A nanobody against a grass Hsp70-Hsp90 organizing protein

The target was Hsp70-Hsp90 organizing protein 1 from the grass family, Poaceae, possibly just one domain of it. Its site consisted of helical surfaces and the short loop between them. All structures and outcomes here were computed rather than measured, and real binding may differ.

Target sequence: MPHYSNRSFCHLKIGAARDALVDANACISLQPDWPKAYYRKGAALMSLKEYKEARNAFMEGLKLDPSNLDIQNAYGEAEEAMIKNHSTGQSVEPLE

Starting nanobody: QVQLVETGGGLVQTGGSLRLSCKASGRTYSIILMGWFRQAPGKERDFVAKINTVIDITTYADSVKGRFTISRDNASNMVYLLMNNLKPEDTAVYYCAAGRIWTPDSTRPSDYDYWGQGTQVTVSS

Residues are numbered sequentially along each chain, not by an antibody scheme. In the nanobody's first binding loop, CDR1, Tyr29 lay against the target's Glu79, Glu80 and Ile83, and Ile32 against Gln72. In CDR2, Val54 met the target's Met59 and Tyr75, Ile55 covered Leu62, Lys63 and Pro66, and Ile57 also touched Pro66. In CDR3, Ile101 rested on the target's Leu69, while Trp102 sat on loop residues Pro66 and Ser67 and hydrogen-bonded through its backbone to Gln72. Each step altered the baseline, the best nanobody so far, and was compared with it.

The first step put asparagine in place of Ile32 and lysine in place of Arg100, in CDR3. The pair was expected to help, and both swaps entered the baseline. Asn32 lay against the target's Gln72 as isoleucine had, and Lys100, like arginine, only grazed it. An amide may suit a glutamine neighbor better than a hydrocarbon does, but the contacts did not explain the gain, and neither swap could be credited alone.

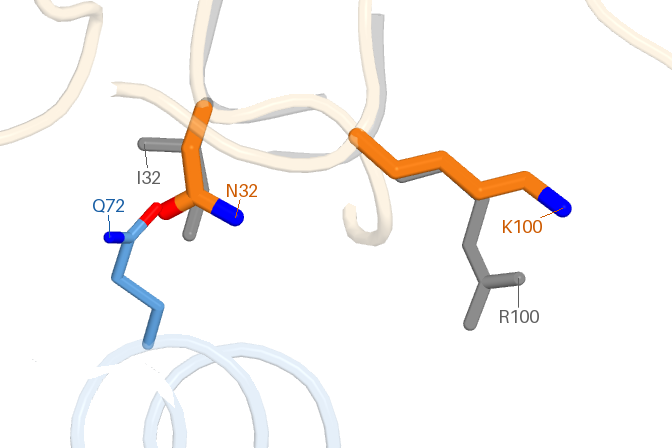
Asparagine in place of Ile32 and lysine in place of Arg100 near Gln72, with old side chains gray, new ones orange and target residues blue. Dashes in these pictures mark polar contacts in a single prediction; only those that persist from model to model count as bonds in the text.

Next came valine in place of Tyr29 and leucine in place of Trp102. The calculation strongly disfavored them. In the baseline, Tyr29 hydrogen-bonded to the target's Glu80 and Trp102 covered the target's loop; the variant could not be placed reliably. Trading two broad rings for smaller side chains probably removed too much contact surface.

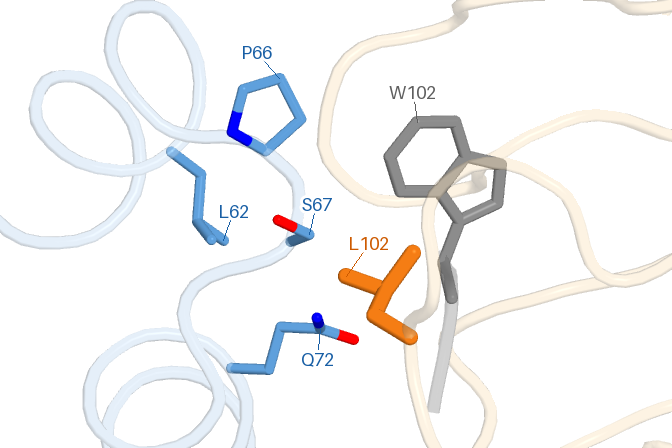
Leucine in place of Trp102, overlaid on the baseline pose, with the target's Leu62, Pro66, Ser67 and Gln72.

Aspartate in place of Val54 was predicted to destabilize the complex greatly. Valine had nestled against the target's Met59, Leu62 and Tyr75, and with aspartate no dependable arrangement emerged. A carboxylate is costly to strip of water, and this largely nonpolar patch likely offered little in return.

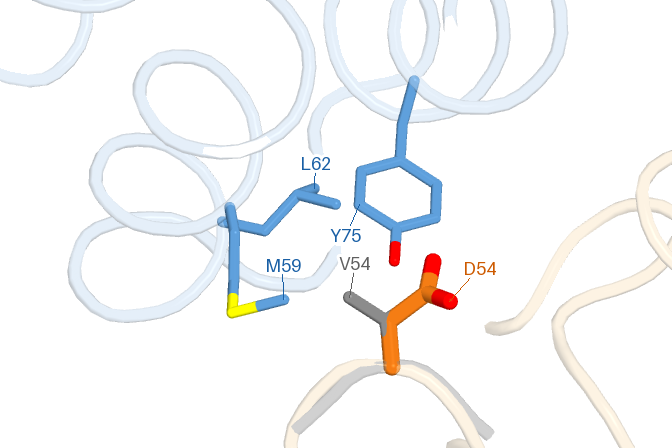
Aspartate in place of Val54, overlaid on the baseline pose, with the target's Met59, Leu62 and Tyr75.

Tyrosine in place of Trp102 gave a far poorer predicted binder. Tryptophan had spanned the target's Pro66 and Ser67, whereas the variant's position was uncertain. An aromatic ring alone was apparently insufficient. The larger indole may have fitted the loop while holding the binder's backbone in reach of the target's Gln72.

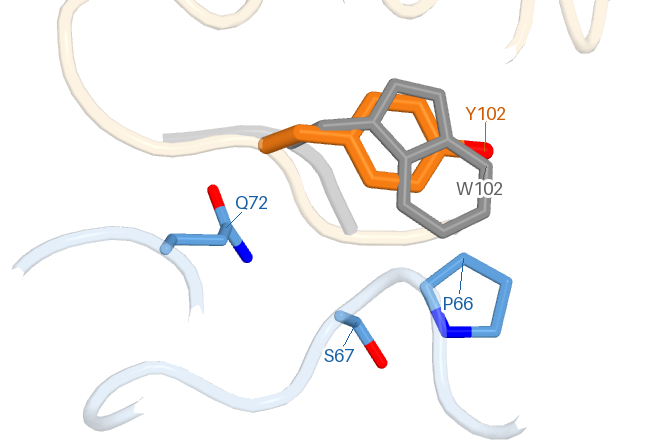
Tyrosine in place of Trp102, with the target's Pro66, Ser67 and Gln72.

Alanine in place of Val54, together with leucine in place of Ile101, was expected to hurt badly. The original residues had touched the target's Met59 patch and Leu69, respectively, and no trustworthy new contacts could be read. Alanine may have left a gap, or leucine's different branching may have fitted poorly.

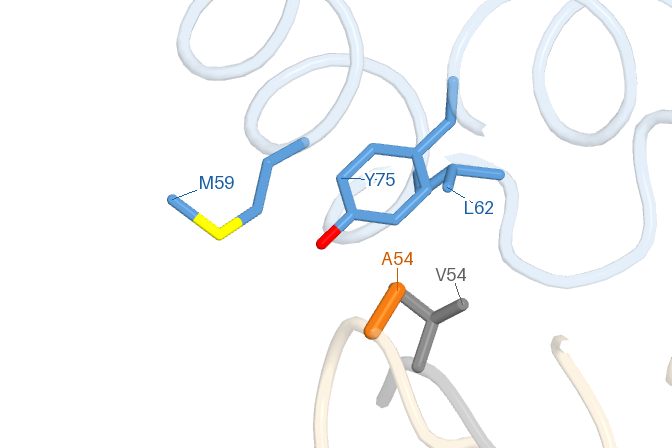
Alanine in place of Val54, with the target's Met59, Leu62 and Tyr75.

The following step put glutamine in place of Tyr29 and glycine in place of Asn52, in CDR2. It was expected to reduce affinity sharply. Tyr29 had lain along the target's helix while Asn52 only brushed Pro66, and the variant found no clear seat. Either the lost ring or the added flexibility of glycine could have been responsible.

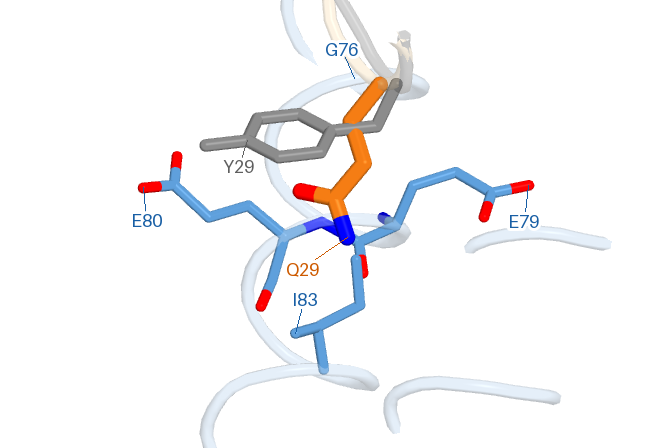
Glutamine in place of Tyr29, overlaid on the baseline pose, with the target's Gly76, Glu79, Glu80 and Ile83.

Glycine in place of Arg27 and arginine in place of Tyr29, both in CDR1, were heavily disfavored by the calculation. Position 27 lost its faint contact with the target's Glu80. Arg29 still lay against Glu80, but without tyrosine's hydrogen bond or its contacts with Glu79 and Ile83. Moving a positive charge to position 29 seemingly could not make up for these losses, even beside acidic residues.

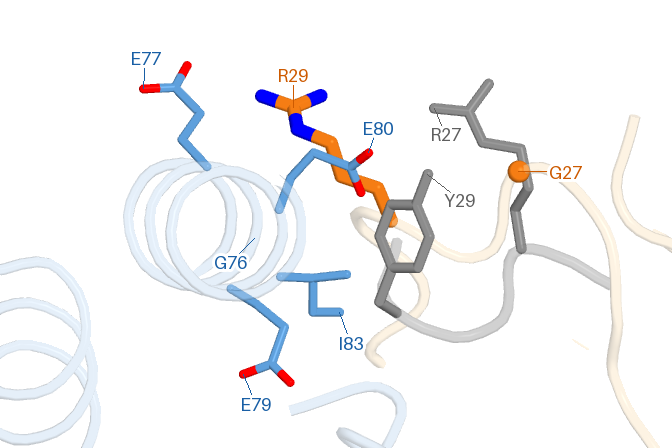
Arginine in place of Tyr29 and glycine in place of Arg27, with the target's Gly76, Glu77, Glu79, Glu80 and Ile83.

With histidine in place of Tyr29 and proline in place of Ile55, the nanobody was a much poorer predicted binder. The old side chains had reached the target's Glu79, Glu80 and Ile83 on one side and Leu62, Lys63 and Pro66 on the other; the new ones could not be located with confidence. Histidine offers a smaller ring and proline constrains the backbone, and either might have mattered.

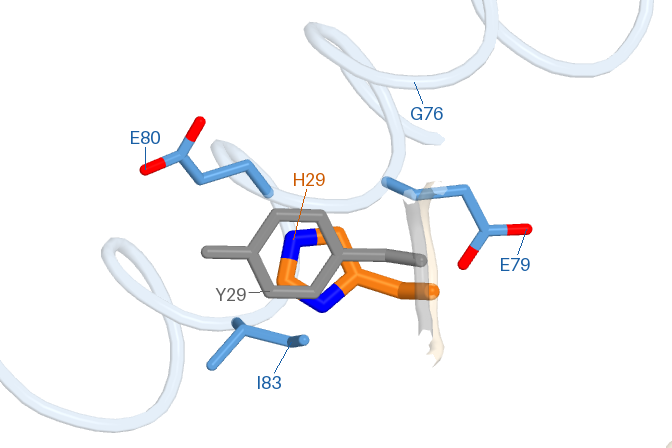
Histidine in place of Tyr29, overlaid on the baseline pose, with the target's Gly76, Glu79, Glu80 and Ile83.

Phenylalanine in place of Ile101 was predicted to stabilize the complex and was carried forward. Isoleucine had reached only the target's Leu69, whereas phenylalanine also lay against Gln72 and Asn73. The flat ring probably helped by extending across the next turn of the helix.

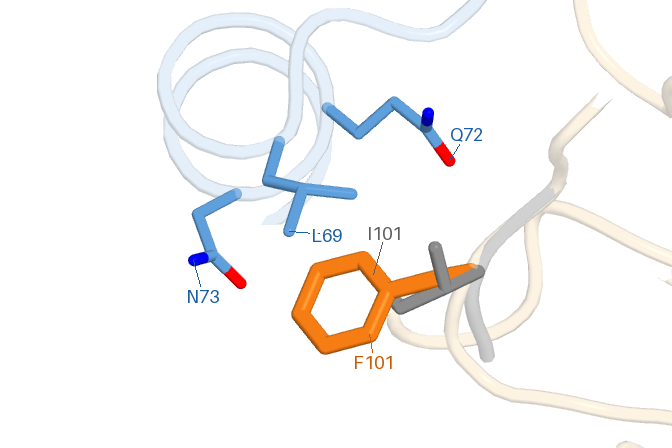
Phenylalanine in place of Ile101, with the target's Leu69, Gln72 and Asn73.

On this baseline, valine in place of Tyr29 and threonine in place of Ile57 were expected to reduce affinity. Val29 kept contact with the target's Glu79 but lost Glu80 and Ile83, and Thr57 no longer rested steadily on Pro66. Both smaller residues gave up contact, so the cost could not be assigned to one.

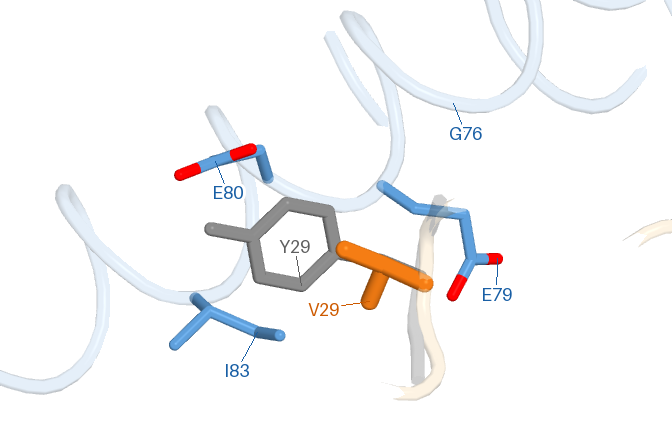
Valine in place of Tyr29, with the target's Gly76, Glu79, Glu80 and Ile83.

Tyrosine in place of Phe101 was then paired with aspartate in place of Thr103, also in CDR3. The calculation disfavored this by a wide margin. Phe101 had covered the target's Leu69, Gln72 and Asn73, and Thr103 had skimmed Ser67 and Leu69, but the variant had no reliable binding geometry. A charge near Leu69 was a possible cause, though this step did not separate the swaps.

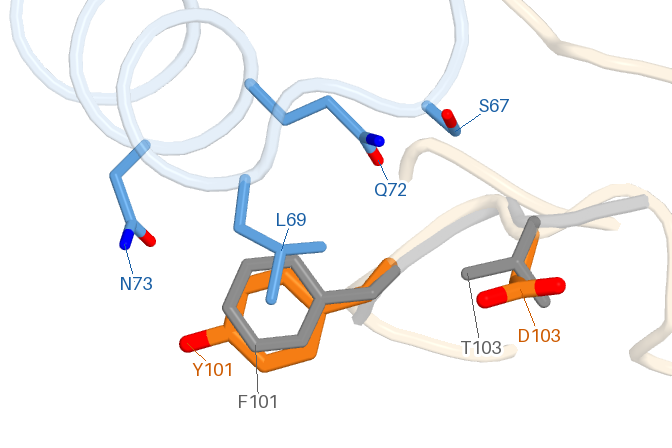
Tyrosine in place of Phe101 and aspartate in place of Thr103, overlaid on the baseline pose, with the target's Ser67, Leu69, Gln72 and Asn73.

Proline in place of Ile55, now alone, was expected to hurt severely. Isoleucine's fit against the target's Leu62, Lys63 and Pro66 gave way to an uncertain placement. Proline reaches less far and lacks a backbone amide hydrogen, so it may have both uncovered the patch and distorted CDR2. This swap could have sufficed to explain the earlier result with His29.

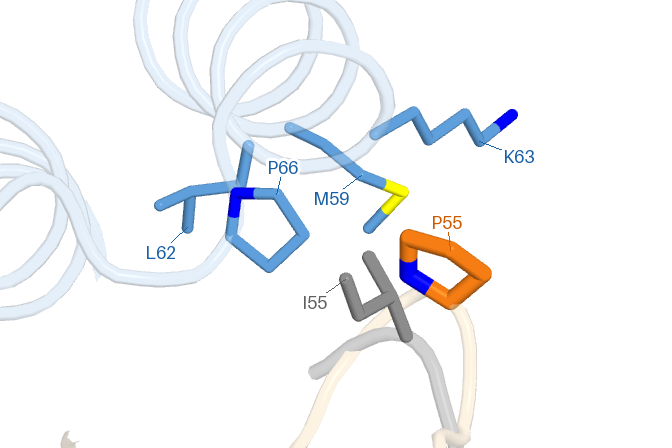
Proline in place of Ile55, overlaid on the baseline pose, with the target's Met59, Leu62, Lys63 and Pro66.

Proline in place of Asn32 made a poorer predicted binder. Asparagine had pressed against the target's Gln72, which proline scarcely reached, and the binder's Phe101 lost its contact with Gln72 too. A change in CDR1 thus appeared to disturb CDR3 through a shared partner.

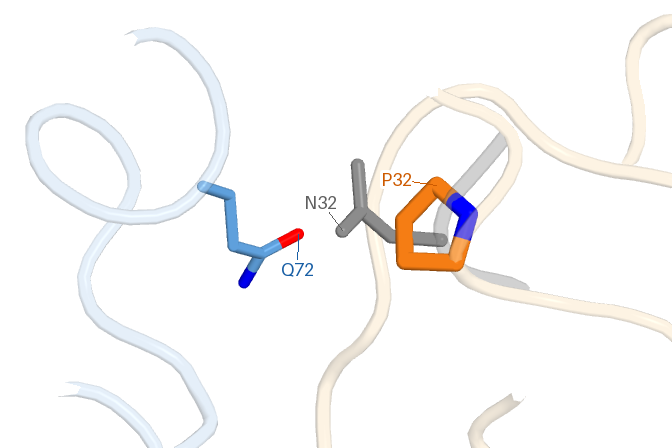
Proline in place of Asn32, with the target's Gln72.

Tyrosine in place of Asn32 was predicted to destabilize the complex greatly. Yet it kept contact with the target's Gln72, added Tyr75, and hydrogen-bonded to the backbone of Gln72 and Gly76. These contacts did not explain the result, a reminder that a richer-looking interface need not be favored.

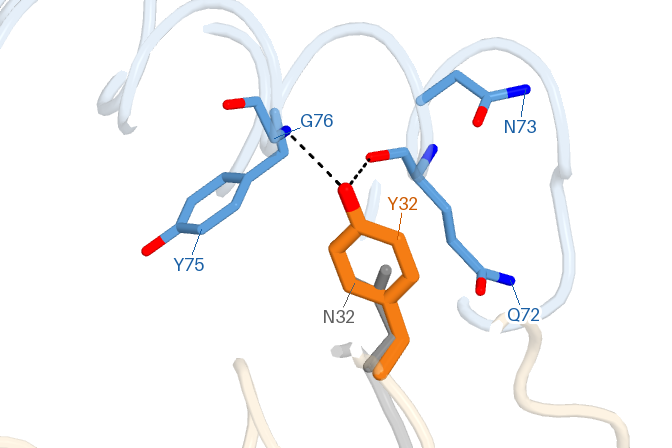
Tyrosine in place of Asn32, with the target's Gln72, Asn73, Tyr75 and Gly76.

Serine in place of Phe101 was expected to reduce affinity steeply. It made only glancing contact with the target's Leu69 and Gln72 and lost Asn73. The small polar side chain presumably left bare the stretch of helix that the ring had covered.

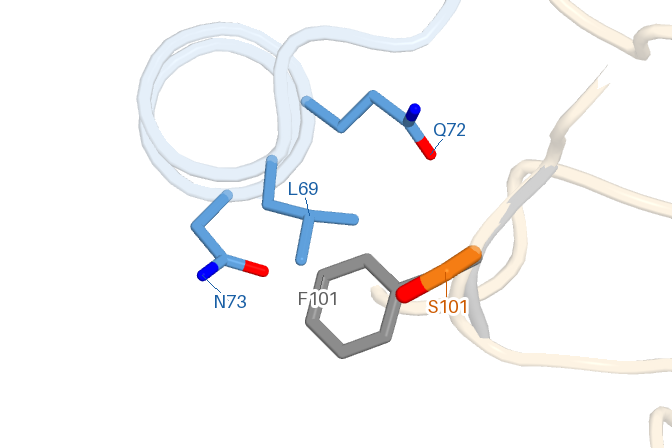
Serine in place of Phe101, with the target's Leu69, Gln72 and Asn73.

Histidine in place of Asn52 was expected to enhance affinity, and it joined the baseline. Where asparagine had hardly met the target's Pro66, histidine lay against it and hydrogen-bonded to its backbone. Imidazole likely suited this loop because it offers both a flat face for the proline ring and a donor for the carbonyl.

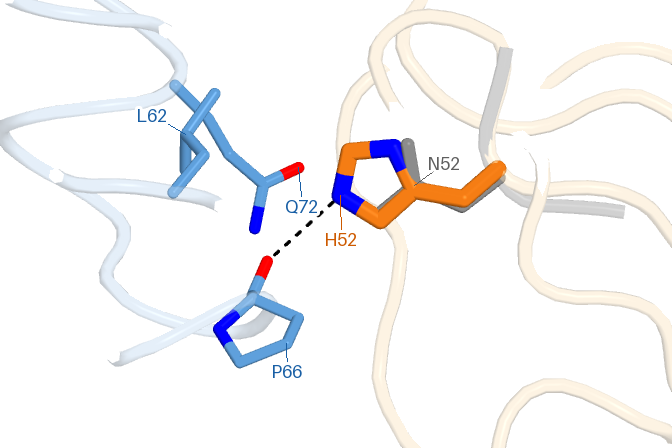
Histidine in place of Asn52, with the target's Leu62, Pro66 and Gln72.

Tyrosine in place of Phe101, this time alone, left predicted affinity about unchanged, so phenylalanine stayed. The ring still covered the target's Leu69, Gln72 and Asn73 and gained a hydrogen bond to Asn73, which perhaps only repaid the bonds lost to water. This pointed to Asp103 as the trouble in the earlier pair, although the baseline had since changed.

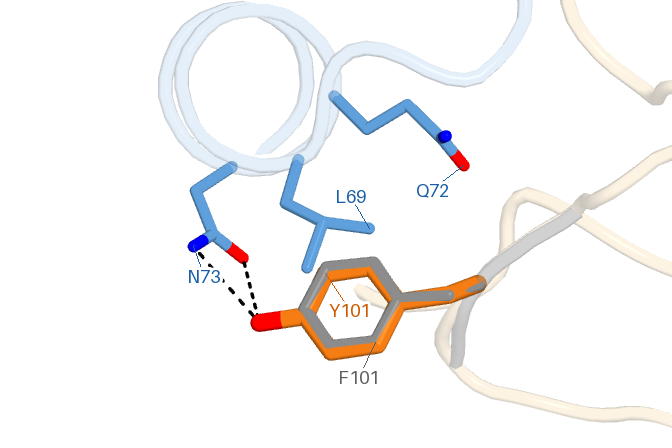
Tyrosine in place of Phe101, with the target's Leu69, Gln72 and Asn73.

Leucine in place of His52, with tyrosine in place of Phe101, was disfavored by the calculation. Leu52 touched the target's Pro66 but could not bond to its backbone, while Tyr101 kept Leu69, bonded to Asn73 and lost Gln72. Since tyrosine alone had been neutral, the loss of histidine and its hydrogen bond was the likelier cause.

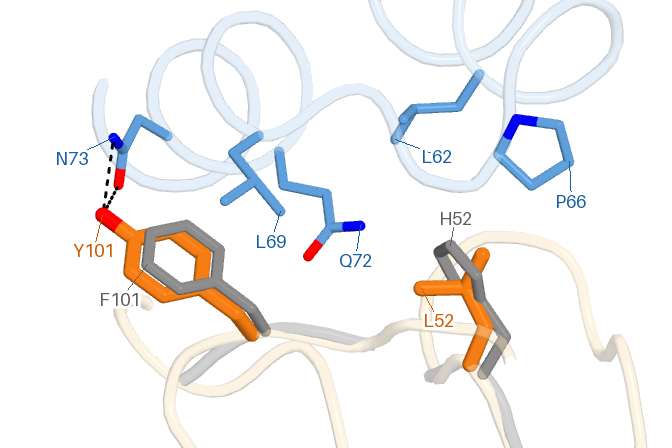
Tyrosine in place of Phe101 and leucine in place of His52, with the target's Leu62, Pro66, Leu69, Gln72 and Asn73.

The best design carried asparagine in place of Ile32, histidine in place of Asn52, lysine in place of Arg100 and phenylalanine in place of Ile101. It was a far better predicted binder than the starting nanobody, with a confidently modelled interface.

Final nanobody: QVQLVETGGGLVQTGGSLRLSCKASGRTYSINLMGWFRQAPGKERDFVAKIHTVIDITTYADSVKGRFTISRDNASNMVYLLMNNLKPEDTAVYYCAAGKFWTPDSTRPSDYDYWGQGTQVTVSS

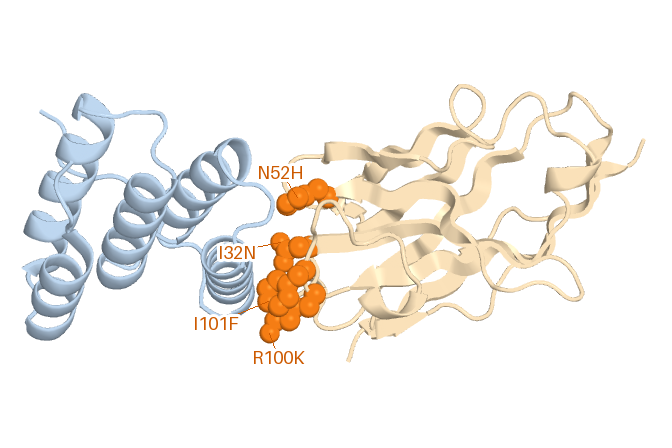
The whole final complex, with the target pale blue, the binder pale orange and side chains that differ from the start as orange spheres.

Against this target, the predictions favored rings around a nonpolar CDR2 contact. On the binder, position 101 did best with phenylalanine or tyrosine across the target's Leu69, Gln72 and Asn73, position 102 with tryptophan over Pro66 and Ser67, and position 52 with a histidine that could both cover Pro66 and bond to its backbone. The binder's branched Val54 and Ile55 suited the patch around the target's Leu62. Its Tyr29 and Ile57 also seemed worth keeping, though neither was changed alone, and asparagine was preferred at 32, beside the target's Gln72.

The predictions argued against aspartate at binder position 54 and probably 103, proline at 32 or 55, tyrosine at 32 or 102, and serine at 101. They favored broader coverage at 52 and 101, but an added hydrogen bond did not by itself ensure a better predicted binder.